# Antibody substitutions against an Aspergillus AA1-like protein

The target was an AA1-like domain-containing protein from Aspergillus, possibly a single domain of it. Its binding site combined strands bearing acidic and aromatic side chains with nearby loops and the C-terminus.

Target sequence: MQLTTTLFGLALSTLSLTSASPISYPSRRDSAALTWHVSNFTTGCSPGGCIYNFNILGVATKNTPGFNTTCSGTTTDSSSDDLVSCQNPLIKSRVKAEPYPLWNVRAEHEWILPGDAEFFAFGETNVTSSTPRFTIPVTEEYGVA

Starting antibody Fv: VH: QVQLQESGPGLVKPSETLSLTCTVSGFTVSEQYWHWVRQAPGKGLEWLGVIRLGNLTNYNTPFTSRLTISVDTSKNQFSLKLSSVTAADTAVYYCARTLHGYFDHWGQGTLVTVSS VL: EIVLTQSPDFQSVTPKEKVTITCRASQSVDFLLHWYQQKPDQSPKLLIKHASKLQSGIPSRFSGSGSGTDFTLTINSLEAEDAATYYCQQSIRFPVTFGQGTKLEIK

The predicted pose of the binder on its target:
Amino acid sequence: MQLTTTLFGLALSTLSLTSASPISYPSRRDSAALTWHVSNFTTGCSPGGCIYNFNILGVATKNTPGFNTTCSGTTTDSSSDDLVSCQNPLIKSRVKAEPYPLWNVRAEHEWILPGDAEFFAFGETNVTSSTPRFTIPVTEEYGVA
Amino acid sequence: QVQLQESGPGLVKPSETLSLTCTVSGFTVSEQYWHWVRQAPGKGLEWLGVIRLGNLTNYNTPFTSRLTISVDTSKNQFSLKLSSVTAADTAVYYCARTLHGYFDHWGQGTLVTVSS
Amino acid sequence: EIVLTQSPDFQSVTPKEKVTITCRASQSVDFLLHWYQQKPDQSPKLLIKHASKLQSGIPSRFSGSGSGTDFTLTINSLEAEDAATYYCQQSIRFPVTFGQGTKLEIK
Repeated sequence: MQLTTTLFGLALSTLSLTSASPISYPSRRDSAALTWHVSNFTTGCSPGGCIYNFNILGVATKNTPGFNTTCSGTTTDSSSDDLVSCQNPLIKSRVKAEPYPLWNVRAEHEWILPGDAEFFAFGETNVTSSTPRFTIPVTEEYGVA
Repeated sequence: QVQLQESGPGLVKPSETLSLTCTVSGFTVSEQYWHWVRQAPGKGLEWLGVIRLGNLTNYNTPFTSRLTISVDTSKNQFSLKLSSVTAADTAVYYCARTLHGYFDHWGQGTLVTVSS
Repeated sequence: EIVLTQSPDFQSVTPKEKVTITCRASQSVDFLLHWYQQKPDQSPKLLIKHASKLQSGIPSRFSGSGSGTDFTLTINSLEAEDAATYYCQQSIRFPVTFGQGTKLEIK
């Protein structure tokens, strides 16, 4: 038996794997290594409701673009899935009231890769108004059509 | 609260262009994912296409040559144009929104009949 | 294109019984599988998102399970108002596709 079979099998396996694989989309996973950095977190309340402001930075990774933007809005008491666009509309946020003195800060990063896939990353954390800088762990990341 | 309402002619002649408009309230049309989905009488749901961020479109393969989805930001509307229609295009047409991949809001649907 | 195949196409059911509807994808959709209810002359209504998450306002008798290629919608104690057609939908890849539908009727 000649070495011809080994060379043929190796070449076909390599080419087939490369050409057959679509772009791998992120799935729901624990992404504790990916974090976003919040600064200048403030809240202000009046009889009409509470507002929030913060800056948020995401450092680019191999599979995710970076961003740096300002987010603001009115706080909420509900667990709605809808978030509000930050200054960069690919970043969305909401701040939800939790039992005093906590705010739940949730953010979403959206991006589009070539080939029409859309990707989302989510993270949330609880903080107080006296916590102007903190990190948000990204705990969920996936692609959708 | 997001609300969607389809409008347009209910009768279209063969070979002409089917044109529908969806009026959106509760969200800015240029910031979300807006779809057209249709359902032929007695049949299942068929996805036609999406427009997002005001200008990014994806169309279902059979419709790529006939379908245009566009946005009018001044009226907070998005629209459907389907050219060269036949009787096979008779259906209830829905406008809808997706959030993170799922359709969480639907219009009421409007029946469009293609008939001479 | 990802084909979603529901089973059964039609089921006649007695109130209070448990109903199971399946959806099988031709390739993995991970958890990006969603379920809708459509009553006659109405728009579809979201029941379950991301395989197993109940949409706000949907009765807890509805539940979803599965991942990858095999998914199940369960109605644990059927009510008369649950007579409808049910669809699954995937969102992992364009084109967006729906299952062919499962019609439930009351005996």

Residues are numbered sequentially along each chain, not by an antibody scheme. None of these binders was made or tested, and all structures and binding effects are predictions.

In the starting design, which served as the first reference, the heavy chain met target Asp81, Asp82, Glu108, Glu110, Glu118, Phe120 and Phe122. The light chain lay mainly against target Tyr142, Val144, Ala145 and the loop around Ser27.

## Heavy glycine 101 to leucine; light phenylalanine 31 to tyrosine and phenylalanine 94 to methionine

This variant gave a large loss in predicted affinity. In the reference, heavy Gly101 grazed target Val144, light Phe31 lay against target Ser27, Arg28 and Tyr142, and light Phe94 covered target Ala145. The variant could not be placed reliably on the target. Leucine may have been too bulky for the glycine's position, but no substitution could be blamed individually.

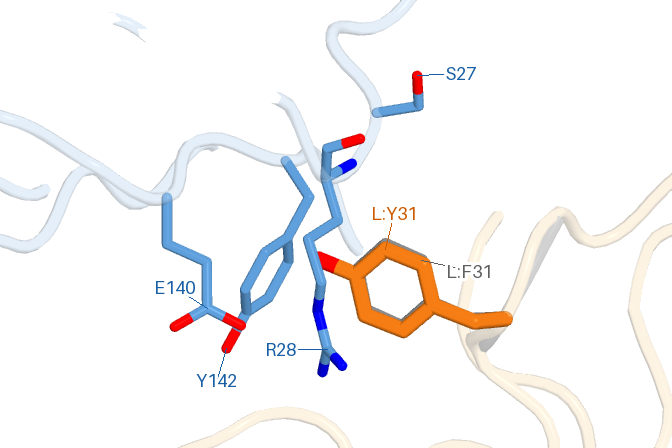
Light phenylalanine 31 to tyrosine, laid onto the reference pose, with the old side chain gray, the new one orange, and target Ser27, Arg28, Glu140 and Tyr142 blue. Throughout, dashed lines are the polar contacts of just the one model drawn; the text follows the consensus of the predictions, so the two can differ.

## Heavy tyrosine 33 to asparagine

What this substitution did to predicted binding was improve it, and the variant became the reference. In CDR-H1, Tyr33 had hydrogen-bonded to target Glu110 and Glu118 and pressed against both, as well as Phe120. Asn33 kept only the bond to Glu118. The antibody shifted, losing heavy-chain contacts with target Asp81 and Asp82, including a salt bridge from heavy Arg97. Lost contacts alone did not explain a gain, but a smaller polar side chain may have let the antibody settle more comfortably.

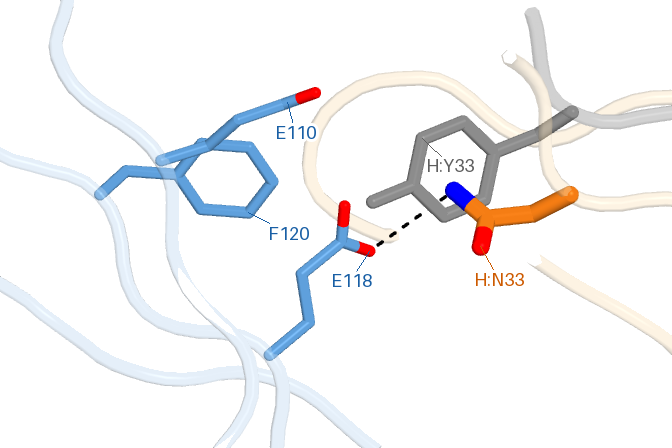
Heavy tyrosine 33 to asparagine, beside target Glu110, Glu118 and Phe120.

## Heavy leucine 53 to isoleucine; light aspartate 30 to tyrosine and phenylalanine 94 to tryptophan

The binder bearing these substitutions was predicted to hold the target far worse than the reference. Heavy Leu53 and light Asp30 had made only marginal contact, while light Phe94 had rested on target Asp116 and Ala145. No trustworthy bound arrangement emerged for the variant. The added aromatic bulk could have caused crowding, though the cause remained unresolved.

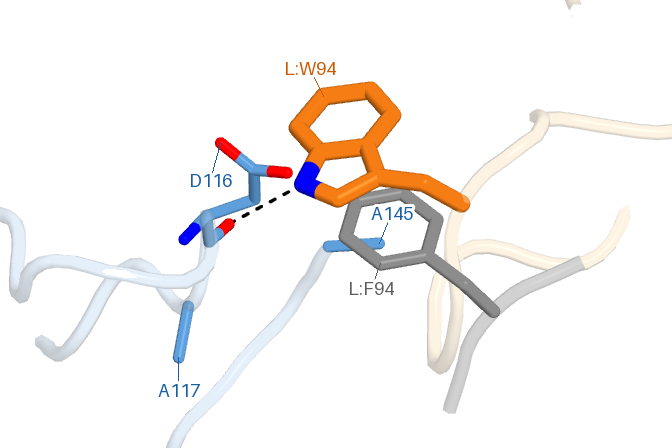
Light phenylalanine 94 to tryptophan, with target Asp116, Ala117 and Ala145.

## Light arginine 93 to serine

This variant was on a par with the reference in predicted affinity and did not replace it. Light Arg93 had only brushed target Pro22, Ile23, Tyr25 and Ala145, and Ser93 still brushed Ala145. The long, charged side chain apparently contributed little here.

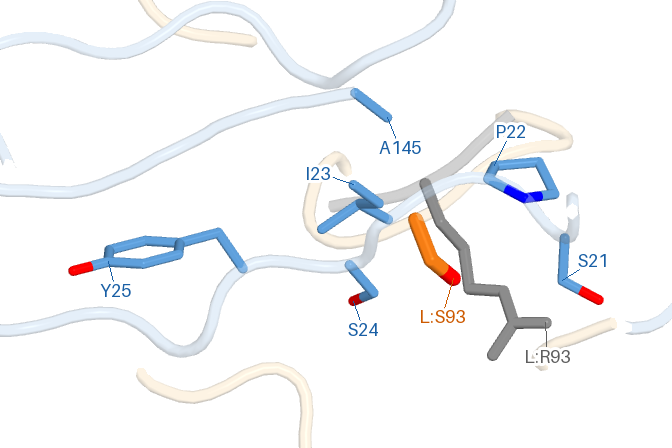
Light arginine 93 to serine, near target Ser21 through Tyr25 and Ala145.

## Light serine 91 to phenylalanine

The effect of this substitution was to reduce modelled binding. Light residue 91, in CDR-L3, kept its backbone hydrogen bond to target Ala145, and the new ring added packing there. The pose moved, creating contacts that included a salt bridge from heavy Arg52 to target Glu118, but separating light Leu32 from target Val144. Accommodating the ring perhaps cost more than the new contacts returned.

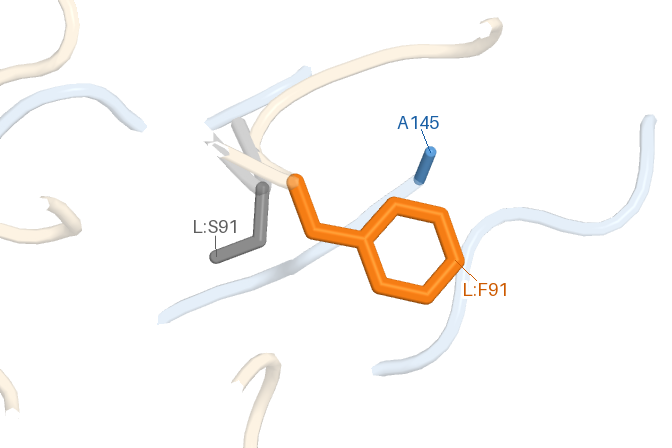
Light serine 91 to phenylalanine, beside target Ala145.

## Light phenylalanine 94 to lysine

With this lysine, the binder was expected to attach about as well as the reference, which was retained. Light Phe94 had packed against target Asp116 and Ala145, whereas Lys94 merely skimmed Gly115 and Ala145. Heavy Arg52 gained a salt bridge to target Glu118 and a hydrogen bond to the Ala145 backbone, and heavy Asn58 met target Asp116. These gains may have offset the missing ring.

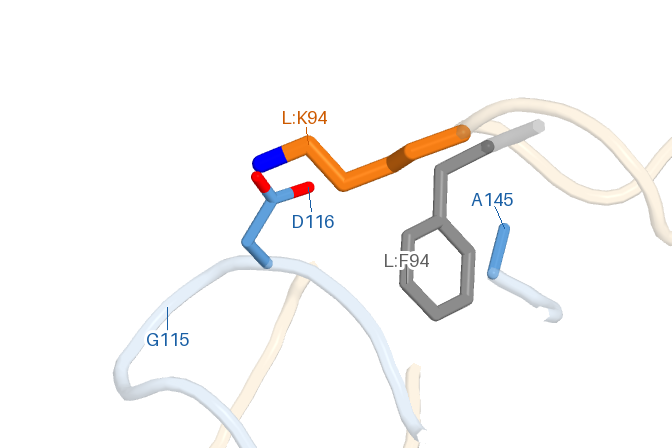
Light phenylalanine 94 to lysine, with target Gly115, Asp116 and Ala145.

## Heavy asparagine 33 to threonine and leucine 53 to arginine; light arginine 93 to serine

This variant brought a gain in predicted affinity, and all three substitutions were carried into the new reference. Heavy Thr33 preserved the hydrogen bond to target Glu118 and also packed against it, as did heavy Arg52 in the shifted pose. Where heavy Leu53 had scarcely reached target Leu90 and Ile112, Arg53 lay along Leu90 and formed a salt bridge with Glu110. Arginine plausibly suited this mixed surface by offering both an aliphatic stem and a positive tip.

Light Ser93 made only glancing contact and had been neutral alone. The heavy substitutions were therefore the likelier source of the gain, although their shares could not be separated.

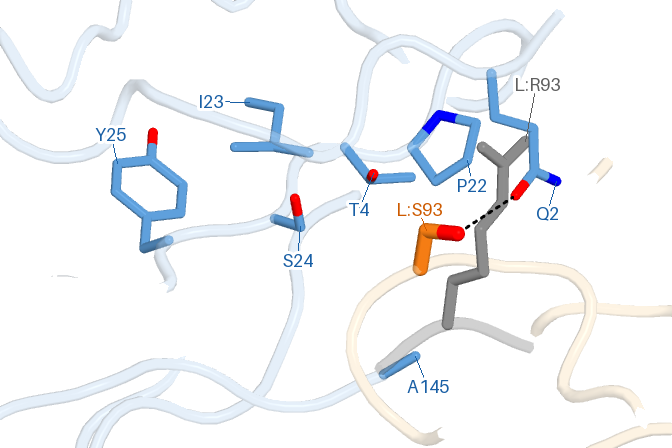
Light arginine 93 to serine, shown with target Pro22, Ile23, Ser24, Tyr25 and Ala145.

## Light histidine 50 to tyrosine

What this substitution did was sharply reduce predicted binding. In CDR-L2, Tyr50 lay against target Tyr142 just as His50 had, but the antibody moved. Light Leu32 lost target Tyr142, heavy Arg52 lost target Ile112, and heavy Arg53 lost its salt bridge to target Glu110. The larger ring seemed to keep its own contact at the expense of both chains' fit.

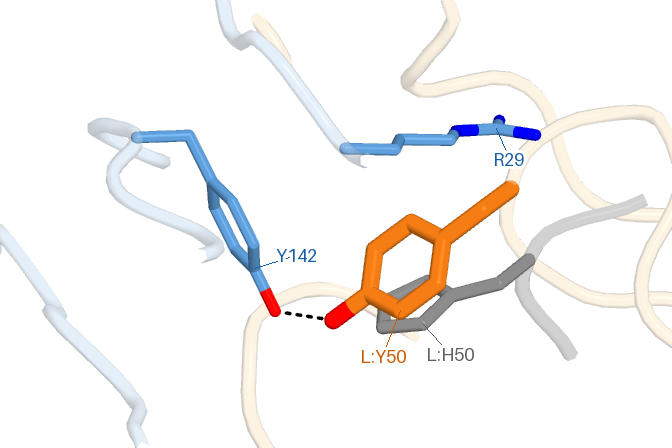
Light histidine 50 to tyrosine, near target Arg29 and Tyr142.

## Light isoleucine 92 to leucine

The binder carrying this leucine was computed to bind about as well as the reference, which stayed in place. Light Ile92 had rested on target Ser24, while Leu92, in a shifted pose, only grazed target Ala145. The Ser24 contact thus appeared dispensable.

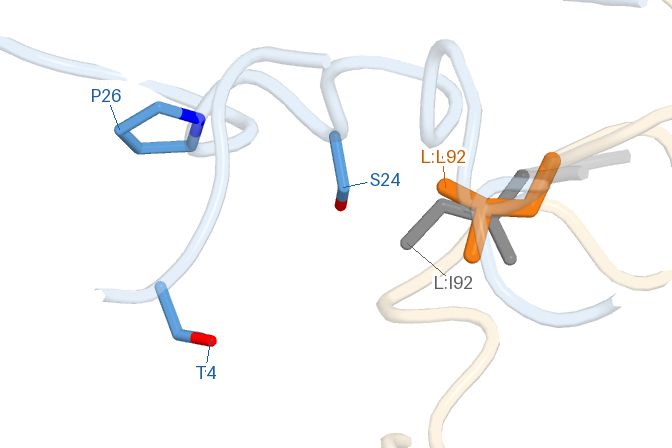
Light isoleucine 92 to leucine, with target Thr4, Ser24 and Pro26.

## Heavy histidine 100 to tyrosine; light phenylalanine 31 to tyrosine and proline 95 to serine

This variant showed a steep drop in predicted affinity. In CDR-H3, Tyr100 reproduced the histidine's hydrogen bond to target Glu108 and its packing with Glu108, Phe120 and Phe122. Light Tyr31 stayed on target Tyr142 and added a hydrogen bond to Glu140, and light Ser95 just reached target Ala145. The pose shifted and light Leu32 left target Val144, but the contacts hardly accounted for so large a loss. Extra bulk at heavy 100 or the removal of a loop-stiffening proline may have mattered.

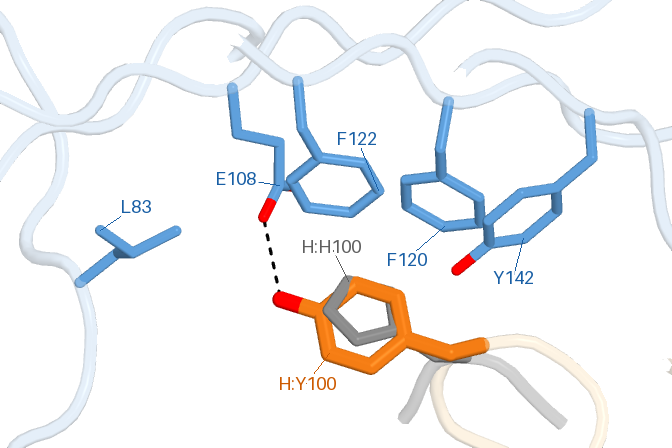
Heavy histidine 100 to tyrosine, among target Leu83, Glu108, Phe120, Phe122 and Tyr142.

## Heavy threonine 33 to histidine; light aspartate 30 to serine and phenylalanine 94 to arginine

The combined effect of these substitutions was to weaken modelled binding. Heavy His33 kept the threonine's hold on target Glu118, adding a hydrogen bond to Glu110 and packing with Ile112. Light residue 30 remained peripheral, and light Arg94 retained target Ala145 but lost Pro22 as the pose changed. A poor fit for rings at heavy 33 would agree with the earlier tyrosine result, though this variant did not isolate it.

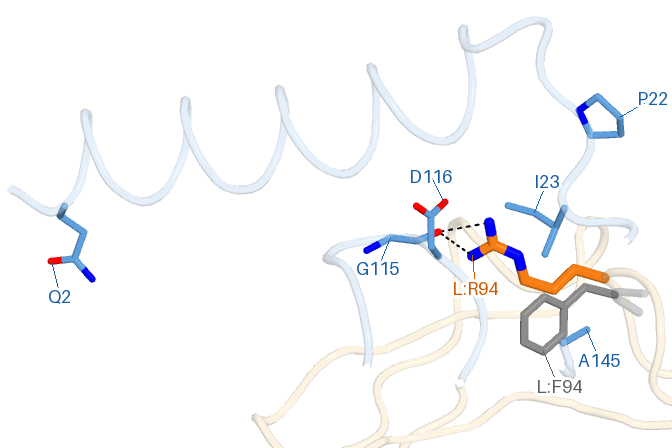
Light phenylalanine 94 to arginine, near target Pro22, Asp116 and Ala145.

## Light lysine 49 to asparagine, histidine 50 to tryptophan and phenylalanine 94 to leucine

The binder with these substitutions was predicted to grip the target far less well than the reference. Light residue 49 had no stable contact before or after, and light Leu94 kept target Ala145 but not Pro22. Light Trp50 reached target Phe120 as well as Tyr142. Although heavy Arg52 and Asn58 gained hydrogen bonds in the altered pose, light Leu32 lost target Tyr142. The same loss had accompanied light Tyr50, again suggesting crowding at that position.

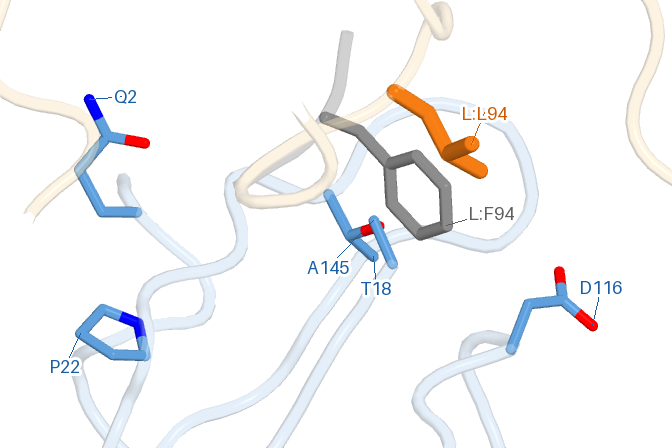
Light phenylalanine 94 to leucine, with target Pro22, Asp116 and Ala145.

## Light lysine 49 to asparagine

Alone, this substitution gave a loss in predicted affinity, though a smaller one than in combination. Neither side chain at this framework position touched the target consistently, so the effect was probably indirect. The pose shifted, with light His50 gaining a hydrogen bond to target Tyr142 and light Leu32 losing target Val144. Lysine may have supported the neighboring loop or supplied useful charge near an acidic surface.

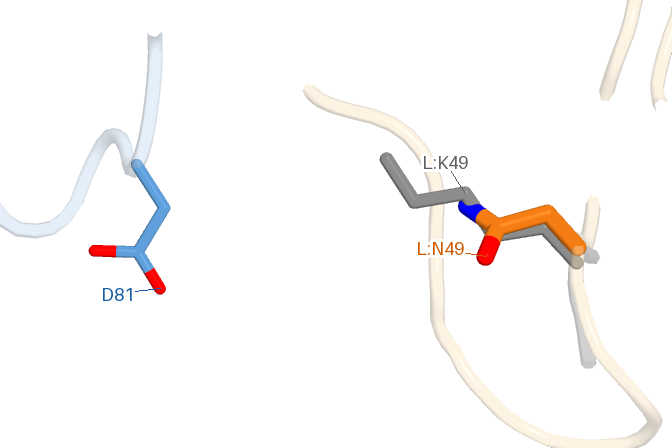
Light lysine 49 to asparagine, shown with target Asp81.

## Heavy arginine 53 to lysine and leucine 99 to aspartate; light histidine 50 to alanine

What this variant did to computed binding was reduce it. Heavy Lys53 kept the salt bridge to target Glu110 but leaned on Ile112 instead of Leu90. Heavy Asp99 lost the leucine's faint contact with target Lys92, and light Ala50 no longer reached target Tyr142. In the shifted pose, heavy Arg52 exchanged packing against target Glu118 for a hydrogen bond to the Ala145 backbone. Lost packing and added negative charge were both plausible causes.

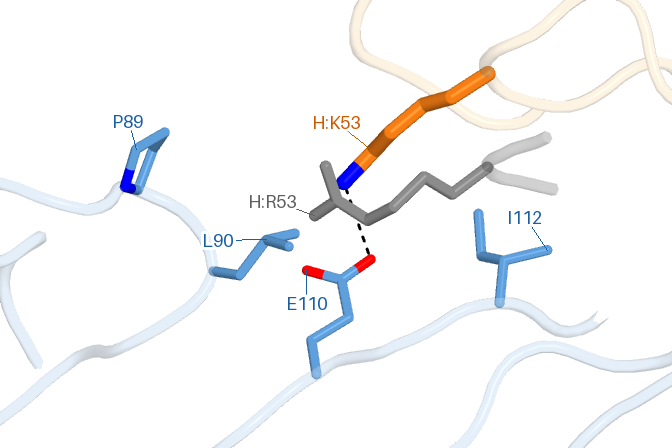
Heavy arginine 53 to lysine, beside target Pro89, Leu90, Glu110 and Ile112.

## Heavy tyrosine 33 to threonine and leucine 53 to arginine; light arginine 93 to serine

The best design overall differed from the start by these substitutions. It was predicted to bind far better, and its interface was modelled with confidence.

Final sequence: VH: QVQLQESGPGLVKPSETLSLTCTVSGFTVSEQTWHWVRQAPGKGLEWLGVIRRGNLTNYNTPFTSRLTISVDTSKNQFSLKLSSVTAADTAVYYCARTLHGYFDHWGQGTLVTVSS VL: EIVLTQSPDFQSVTPKEKVTITCRASQSVDFLLHWYQQKPDQSPKLLIKHASKLQSGIPSRFSGSGSGTDFTLTINSLEAEDAATYYCQQSISFPVTFGQGTKLEIK

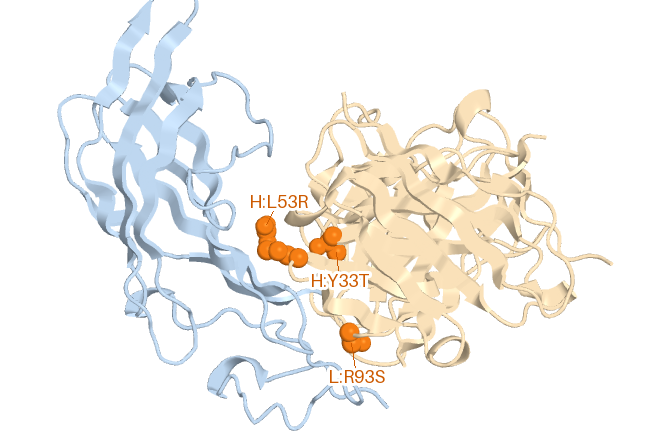
The final complex, with the target pale blue, the binder pale orange, and the side chains that differ from the start as orange spheres.

On the heavy chain, the predictions favored a small polar residue at 33, hydrogen-bonded to target Glu118. In the best combination this was threonine, with Arg53 spanning target Leu90 and Glu110. Heavy Arg52 and Leu56 covered target Ile112, and heavy His100 engaged target Glu108, Phe120 and Phe122, though none of these three was varied alone.

On the light chain, the favored arrangement gathered the rings of Phe31 and His50 and the aliphatic Leu32 around target Tyr142. It also retained light Lys49 and a small light Ser91, whose backbone bonded to target Ala145. Light positions 92, 93 and 94 each tolerated the one substitution tried there alone.

The predictions argued against larger rings at light 50 and against aromatic bulk at light 91 or heavy 33. Every variant seen to pull light Leu32 away from target Tyr142 or Val144 fared worse, so preserving that fit appeared more valuable than adding contacts elsewhere.